Substitutions in a minibinder against a bacterial plasmid stabilization system protein

The target is a bacterial plasmid stabilization system protein.

Target sequence: MKIQWSPVALDRASECAAYIAVDKPAAAKDWIYELFDSVGLLASTPYMGRVVPELNNARYREILFGNYRVIYSIKAEHIEILTIRGVRQILASEKFD

Starting binder: MERIIELIKSLADPNIDMEIKAMGGVIRVTVEYNNFALAVTFEFDGDELSVFIEDVKEKEGATPEERKDSVAKLWWFLKRMARAVIRLFRQ

Computed backbone of the complex, before any changes:
């Protein structure tokens, strides 16, 4: 399956990497690679992520990547990466702990 | 479409090999550095734009550090390009 990146997901990836890079440029490089590698696994294993428990919509799934959640959905011909949030960050109608 | 291709060409980096293929509402850009390659595909359907990013080529026998450095460099390049294309398309 192909991996589609939403504009929000591209922005969030850039923001997260830039935030890390302020203090640790080498860690930001590692983070970007590991993100891309983890997202790439969805192409062959689309159901590996769990349904996002705090959203009232079972079509949204997530994989965990360090302190981040990669929110995605499975479409007929591709995987859509919707956003990247912190593990403690509140999603739309839900709270993180 | 011609404005988008010109934008993509304007983002060329002399250290990154770039190939642009455009056909039928689709633009695919393949970029290569240090024998690693990634591609971005822009699909235009009416007023919608979809962006796909994928691995194309991996250097045989690369060290973990070579892989991380090269893939990160290519991904950042494609991400900047994708954001620029999205911005132009939405105008």
């Amino acid at each position: 399956m192909k991996i589609q990146w939403s504009p929000v997901a591209l922005d969030r990836a850039s923001e997260c990497a830039a935030y890390i890079a302020v203090d640790k440029p080498a860690a930001a490089k590692d983070w970007i690679y590991e993100l891309f590698d983890s997202v790439g696994l969805l192409a062959s294993t689309p159901y590996m992520g769990r349904v996002v428990p705090e959203l009232n919509n079972a079509r949204y799934r997530e994989i965990l990547f360090g302190n981040y959640r990669v929110i995605y959905s499975i479409k007929a011909e591709h995987i859509e990466i919707l956003t990247i949030r912190g593990v403690r960050q509140i999603l739309a109608s839900e709270k993180f702990d | 479409m011609e404005r988008i291709i010109e934008l993509i060409k304007s983002l060329a980096d002399p250290n990154i090999d770039m190939e642009i293929k455009a056909m039928g509402g689709v633009i695919r850009v393949t970029v290569e550095y240090n024998n690693f390659a990634l591609a971005v595909t822009f699909e235009f359907d009416g007023d919608e734009l979809s962006v796909f990013i994928e691995d194309v080529k991996e250097k045989e026998g690369a060290t973990p550090e070579e892989r991380k450095d090269s893939v990160a460099k290519l991904w950042w390049f494609l991400k900047r390009m994708a954001r620029a294309v999205i911005r132009l398309f939405r105008q």

None of these binders has been made or assayed, so every structure and outcome here is a prediction.

1. Q: The starting binder is the first template, the best design so far against which a mutant is judged. What does the substitution D55L, on its strand 4, do?

A: The mutant outperforms the template in silico and replaces it. Both Asp55 and Leu55 rest against the target's Phe36. The partner is unchanged, so the gain probably comes from chemistry: a nonpolar side chain suits an aromatic ring better than a carboxylate, which prefers water.

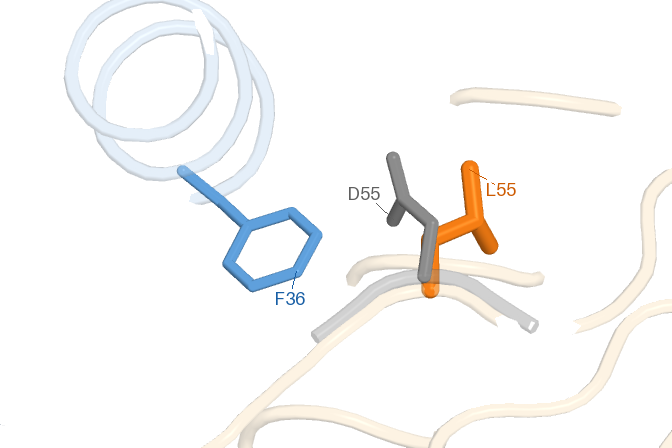
D55L beside the target's Phe36, with the old side chain in gray, the new one in orange and the target in blue. The close-ups each come from a single predicted structure, whose polar contacts are dashed; only those that persist from model to model count as bonds in the text.

2. Q: With Leu55 in place, how does R67V in the binder's helix 2 fare?

A: The calculation strongly disfavors it, and Arg67 stays. Arginine hydrogen-bonds to the target's Tyr33, whereas valine only lies against it. The lost bond need not be the cause: valine is also short, uncharged and branched near the backbone, a shape that helices accommodate poorly.

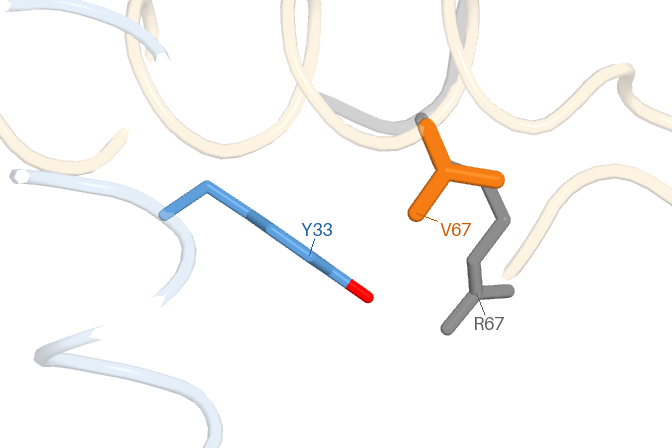
R67V with the target's Tyr33.

3. Q: What follows from R83P, farther along helix 2?

A: Binding is predicted to be weaker, so the template stands. Arg83 touches the target's Leu10 and forms a salt bridge with its Asp11, while proline hardly reaches either. Some contacts appear elsewhere, but the binder's Leu38 and Leu55 leave target Phe36, and its Glu43 loses target Lys2. Proline may distort the helix and shift the whole fit.

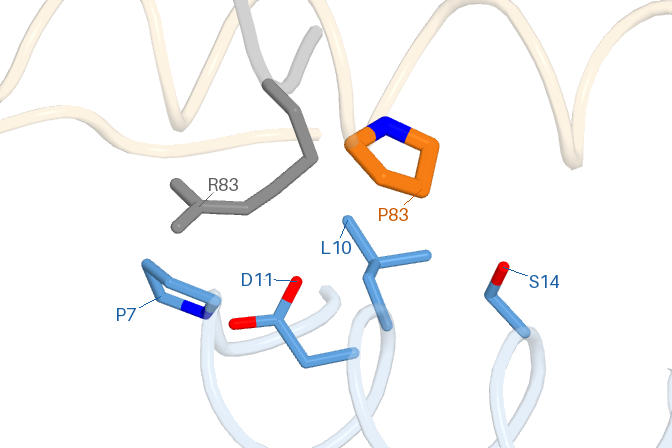
R83P among the target's Pro7, Leu10, Asp11 and Ser14.

4. Q: How does K68L, also in helix 2, compare with the template?

A: It is far inferior by the score and is dropped. Lys68 lies against the target's Asp30 and Tyr33, but the leucine mutant cannot be placed reliably on the target. Lysine plausibly suits this spot by offering a hydrocarbon stem to the ring and a positive tip to the acid.

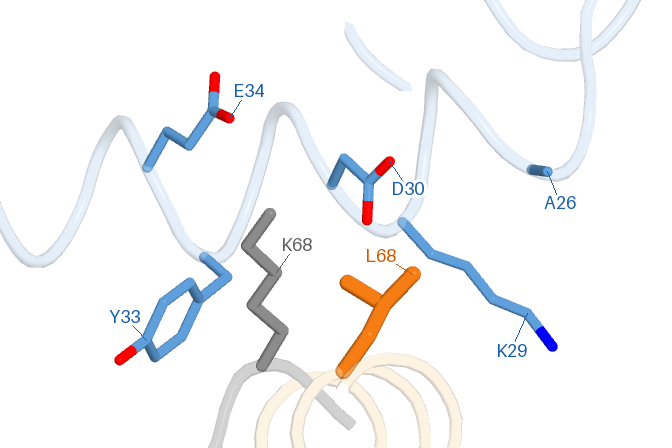
K68L with the target's Lys29, Asp30, Tyr33 and Glu34.

5. Q: What is the effect of F52I on strand 4?

A: The mutant underperforms badly in silico, and Phe52 is retained. Phenylalanine spans Lys2, Gln4 and His78 on the target's strands. With isoleucine the modelled complex is too uncertain to read, which suggests that hydrophobicity alone cannot replace a broad, flat ring.

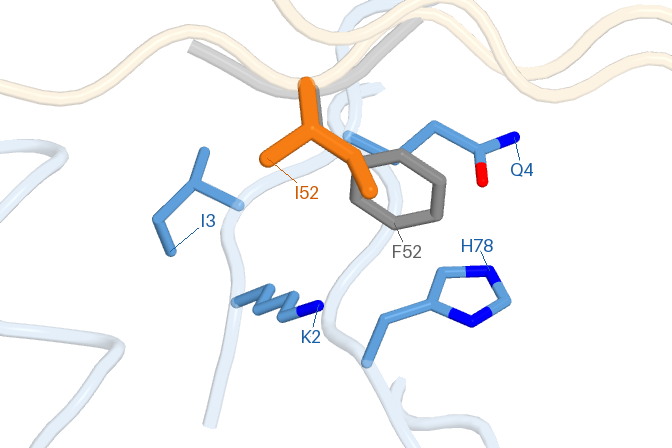
F52I with the target's Lys2, Ile3, Gln4 and His78.

6. Q: K68F puts an aromatic ring in helix 2. What happens?

A: Much weaker binding is predicted, and the template is unchanged. Lysine's contacts with the target's Asp30 and Tyr33 give way to no dependable arrangement. A ring could in principle stack on tyrosine, but two nonpolar replacements have now fared poorly, pointing to a need for charge or polarity.

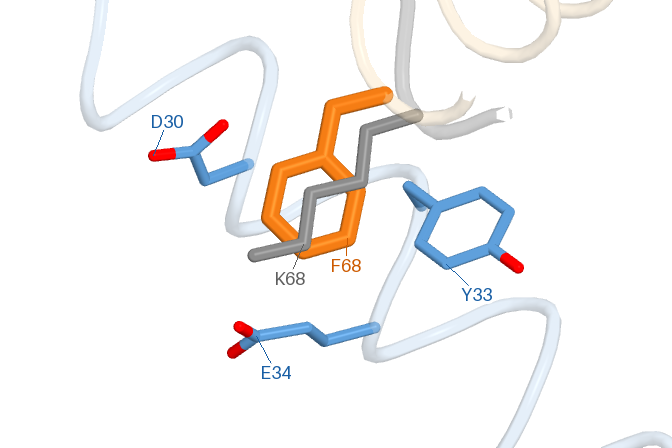
K68F near the target's Asp30, Tyr33 and Glu34.

7. Q: How does the calculation treat E54L on strand 4?

A: It disfavors the mutant heavily, so Glu54 remains. Glutamate only grazes the target's Phe36, yet with leucine the binder finds no convincing position. The contacts do not explain a loss this large.

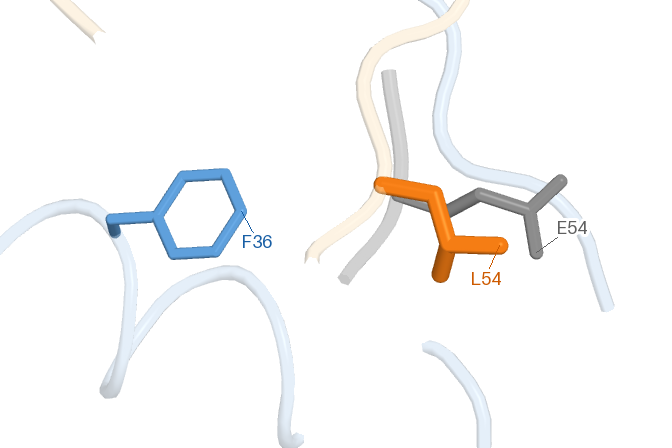
E54L and the target's Phe36.

8. Q: What does W75I do in the middle of helix 2?

A: By the score it is greatly inferior, and it is set aside. Trp75 sits in a hydrophobic patch formed by the target's Trp5, Ala13, Ile32 and Phe36. The isoleucine mutant yields no trustworthy complex, perhaps because a small, branched side chain cannot fill that space as a ring does.

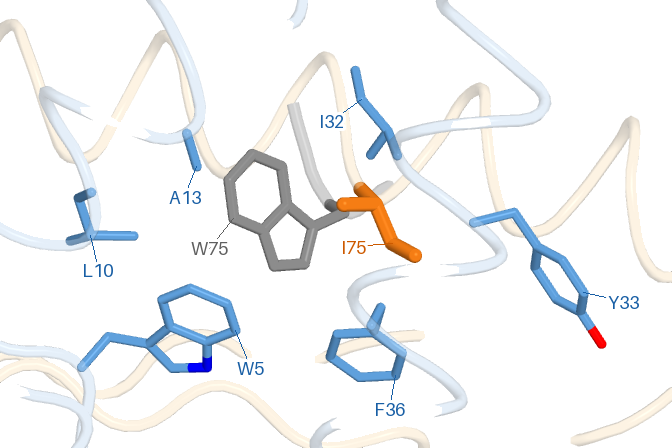
W75I among the target's Trp5, Ala13, Ile32 and Phe36.

9. Q: E43R reverses a charge on strand 3. What is the result?

A: The mutant is predicted to bind more weakly and is not kept. Glu43 forms a salt bridge with the target's Lys2, whereas arginine brings a second positive charge close to it. Trading attraction for repulsion is the likely cost, although the binder's Arg67 also loses its hydrogen bond to target Tyr33.

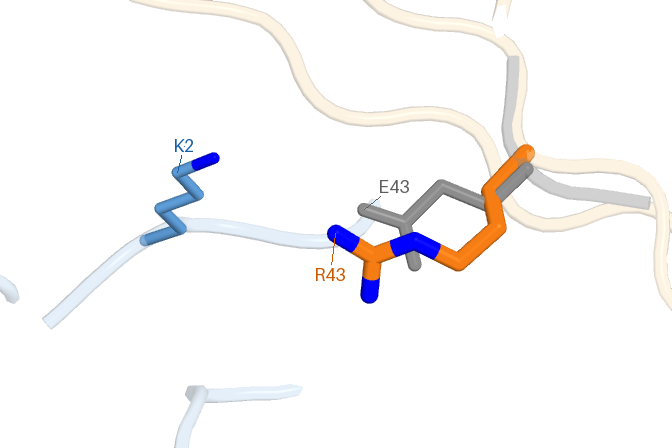
E43R beside the target's Lys2.

10. Q: Back on strand 4, how does F52M perform?

A: It underperforms by a wide margin in silico, leaving Phe52 in place. The ring covers the target's Lys2, Gln4 and His78, while methionine leaves the binding mode unresolved. Neither a branched nor a flexible nonpolar chain stands in for phenylalanine, so aromatic shape seems to matter.

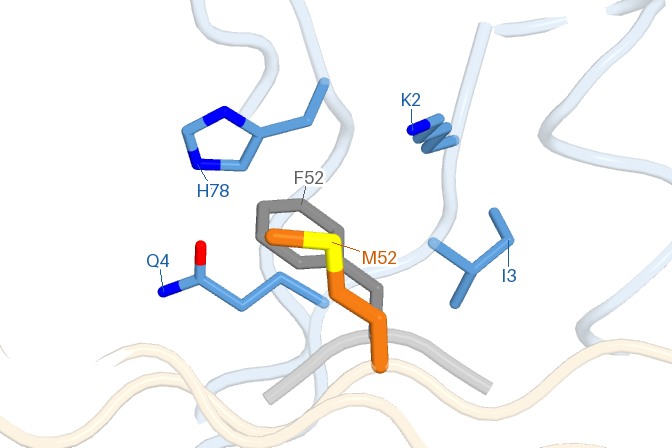
F52M with the target's Lys2, Ile3, Gln4 and His78.

11. Q: What comes of V51L, one position earlier on that strand?

A: The calculation disfavors it, and Val51 stays. Either residue makes a backbone hydrogen bond with the target's Trp5. Leucine also reaches target Leu10, but the binder's Arg83 loses its own contact with that residue, so the extra bulk may displace useful packing.

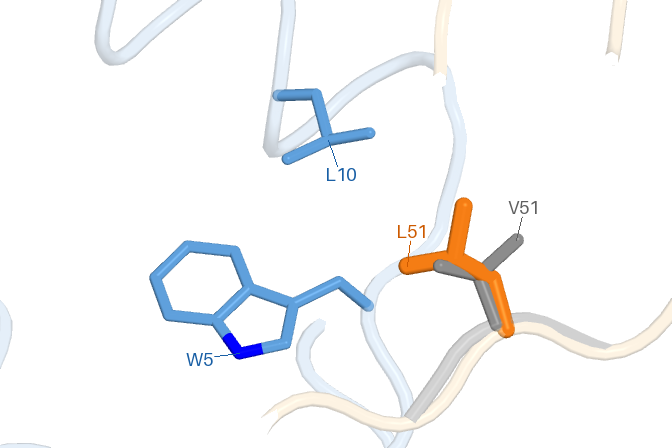
V51L with the target's Trp5 and Leu10.

12. Q: How does L55V on strand 4 measure up?

A: It is inferior by the score, so Leu55 carries on. Valine still touches the target's Phe36, as leucine does. Being shorter, it presumably covers the ring less well, which implies that reach matters here along with nonpolar character.

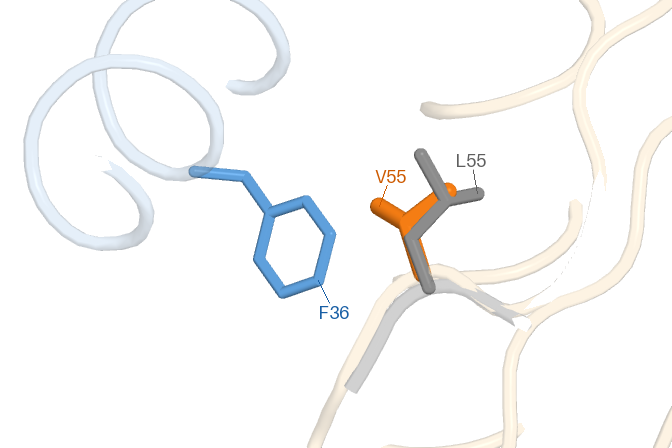
L55V beside the target's Phe36.

13. Q: What is the outcome of K79I in helix 2?

A: The mutant is predicted to bind much more tightly and becomes the template. Lys79 lies along the target's Leu10 and Ser14, hydrogen-bonding to the serine, while Ile79 meets target Ile32 instead. The binder's Arg83 takes over the bond to Ser14, and its Arg67 gains a salt bridge with target Asp37. The benefit may come from removing a charge beside the hydrophobic patch while the serine keeps a partner.

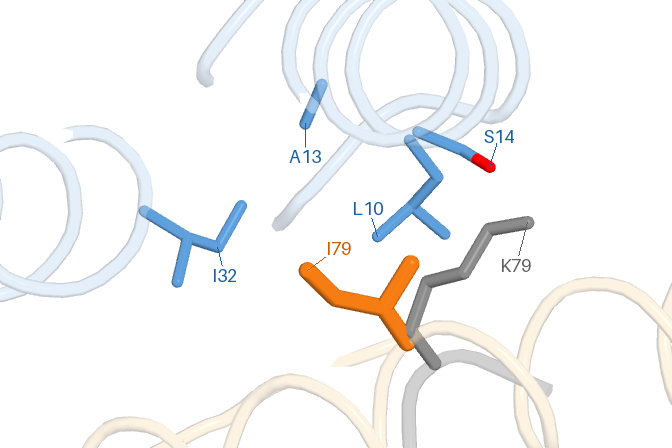
K79I among the target's Leu10, Ala13, Ser14 and Ile32.

14. Q: On a template carrying Leu55 and Ile79, what does the strand 4 substitution V51L do?

A: It again underperforms in silico and is discarded. The backbone bond to the target's Trp5 persists, and leucine once more gains target Leu10 as the binder's Arg83 loses it. The bridge from binder Arg67 to target Asp37 also disappears. The same result on two templates suggests that valine is the better size.

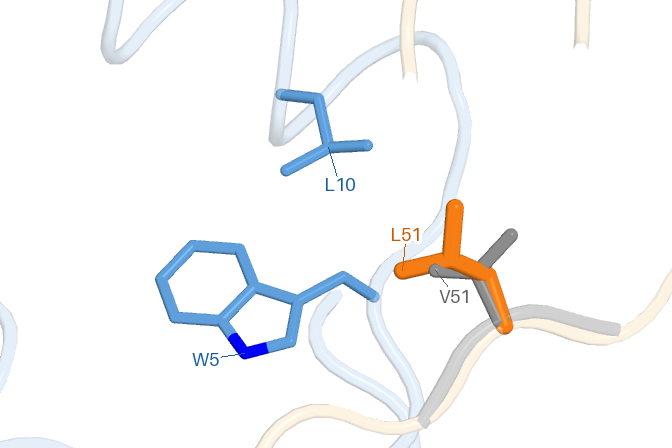
V51L shown with the target's Trp5 and Leu10.

15. Q: R67K exchanges one basic residue for another in helix 2. How does it fare?

A: The score is essentially unchanged, and the template keeps Arg67. Arginine lies against the target's Tyr33, hydrogen-bonds to it and pairs with target Asp37, while lysine merely brushes the tyrosine. A new hydrogen bond from binder Trp75 to the backbone of target Ile32 may compensate. Set beside R67V, this suggests that a long, basic, helix-friendly residue matters more than arginine's particular bonds.

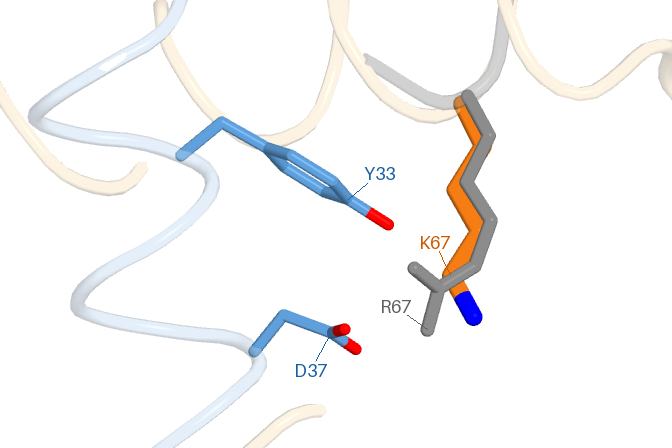
R67K with the target's Tyr33 and Asp37.

16. Q: What happens with I53M on strand 4?

A: The two designs are about level in silico, so Ile53 remains. Both residues hydrogen-bond through the backbone to the target's Ile3 and touch its Trp5, and methionine adds target Leu10. Meanwhile target Phe36 gains the binder's Ile79 but loses its Leu38, Leu55 and Val71. The gains and losses appear to cancel.

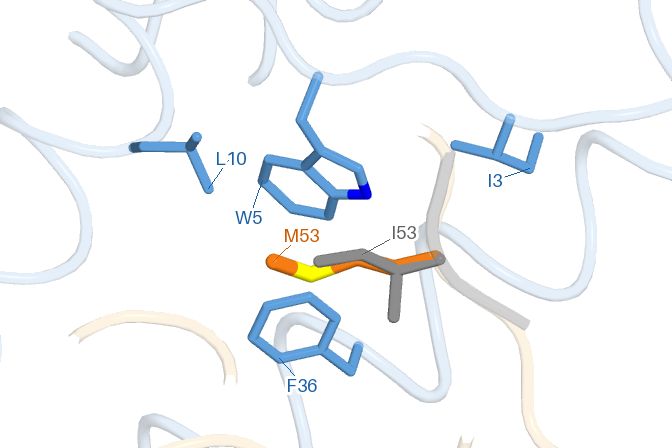
I53M among the target's Ile3, Trp5, Leu10 and Phe36.

17. Q: How does L55F, on the same strand, compare?

A: The calculation has no real preference, and Leu55 is retained. Phenylalanine rests on the target's Phe36 just as leucine does. A sufficiently long nonpolar side chain seems to be enough, with no evident bonus for a ring.

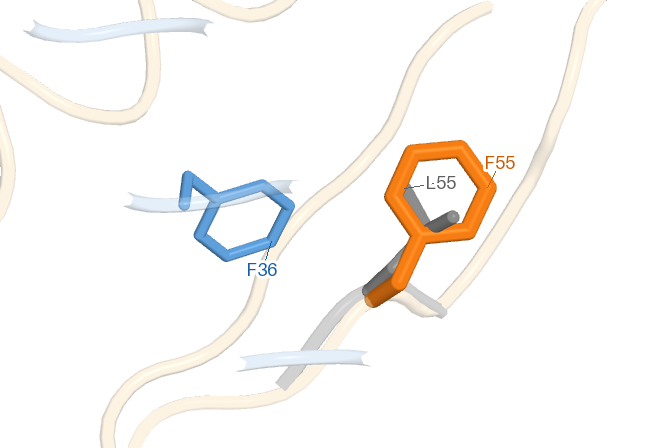
L55F beside the target's Phe36.

18. Q: What does R90V do at the end of helix 2?

A: Predicted binding stays about the same, and the substitution is not adopted. Arg90 touches the target's Pro7, whereas valine makes no lasting contact. This peripheral interaction probably contributes little.

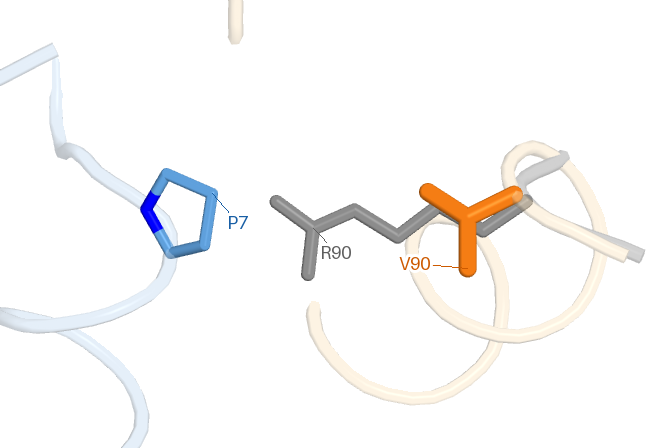
R90V and the target's Pro7.

19. Q: What is the effect of W75F in helix 2?

A: The mutant is superior by the score and becomes the template. Phe75 keeps tryptophan's contacts with the target's Trp5, Ile32 and Phe36 and adds its Leu35. The binder's Ala72 gains target Tyr33, while its Ile79 loses target Ile32. Taken with W75I, this suggests that the patch prefers an aromatic residue and that the smaller ring settles in more snugly.

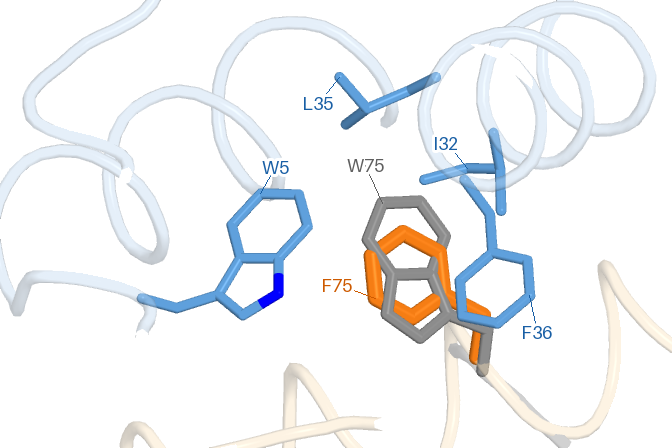
W75F among the target's Trp5, Ile32, Leu35 and Phe36.

The best design overall carries D55L, K79I and W75F. It far outperforms the starting binder in silico, and its interface is modelled with confidence.

Final binder: MERIIELIKSLADPNIDMEIKAMGGVIRVTVEYNNFALAVTFEFDGDELSVFIELVKEKEGATPEERKDSVAKLFWFLIRMARAVIRLFRQ

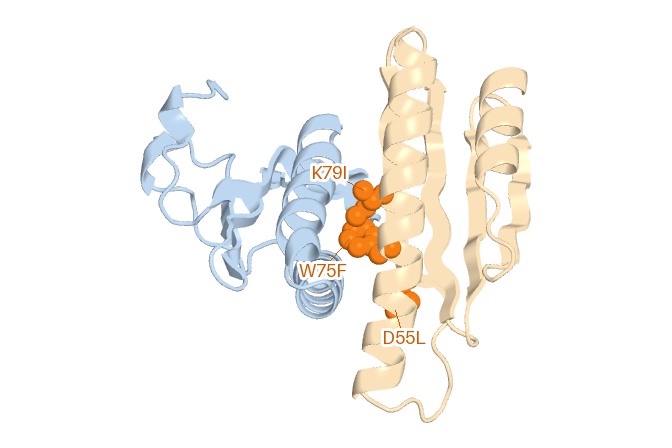
The whole final complex, with the target in pale blue, the binder in pale orange and the side chains that differ from the start as orange spheres.

The predictions favor a binder that pairs a strand with the target's Ile3 and Trp5 and lays a helix over the neighboring hydrophobic patch. On the binder's strand, Val51 and Ile53 supply the backbone hydrogen bonds, with methionine tolerated at 53. Position 52 does best with an aromatic ring, and position 55 with leucine or phenylalanine against target Phe36. On the helix, the preference is for phenylalanine at 75 and isoleucine over lysine at 79, although Ile79 has no steady target contact in the final model.

Around this core, the calculations favor complementary charges: binder Glu43 facing target Lys2, binder Lys68 facing target Asp30, binder Arg83 facing target Asp11, and arginine or lysine at binder position 67. They argue against nonaromatic replacements at 52 or 75, nonpolar ones at 68, a positive charge at 43, valine at 55 or 67, proline at 83, and leucine at 51 or 54.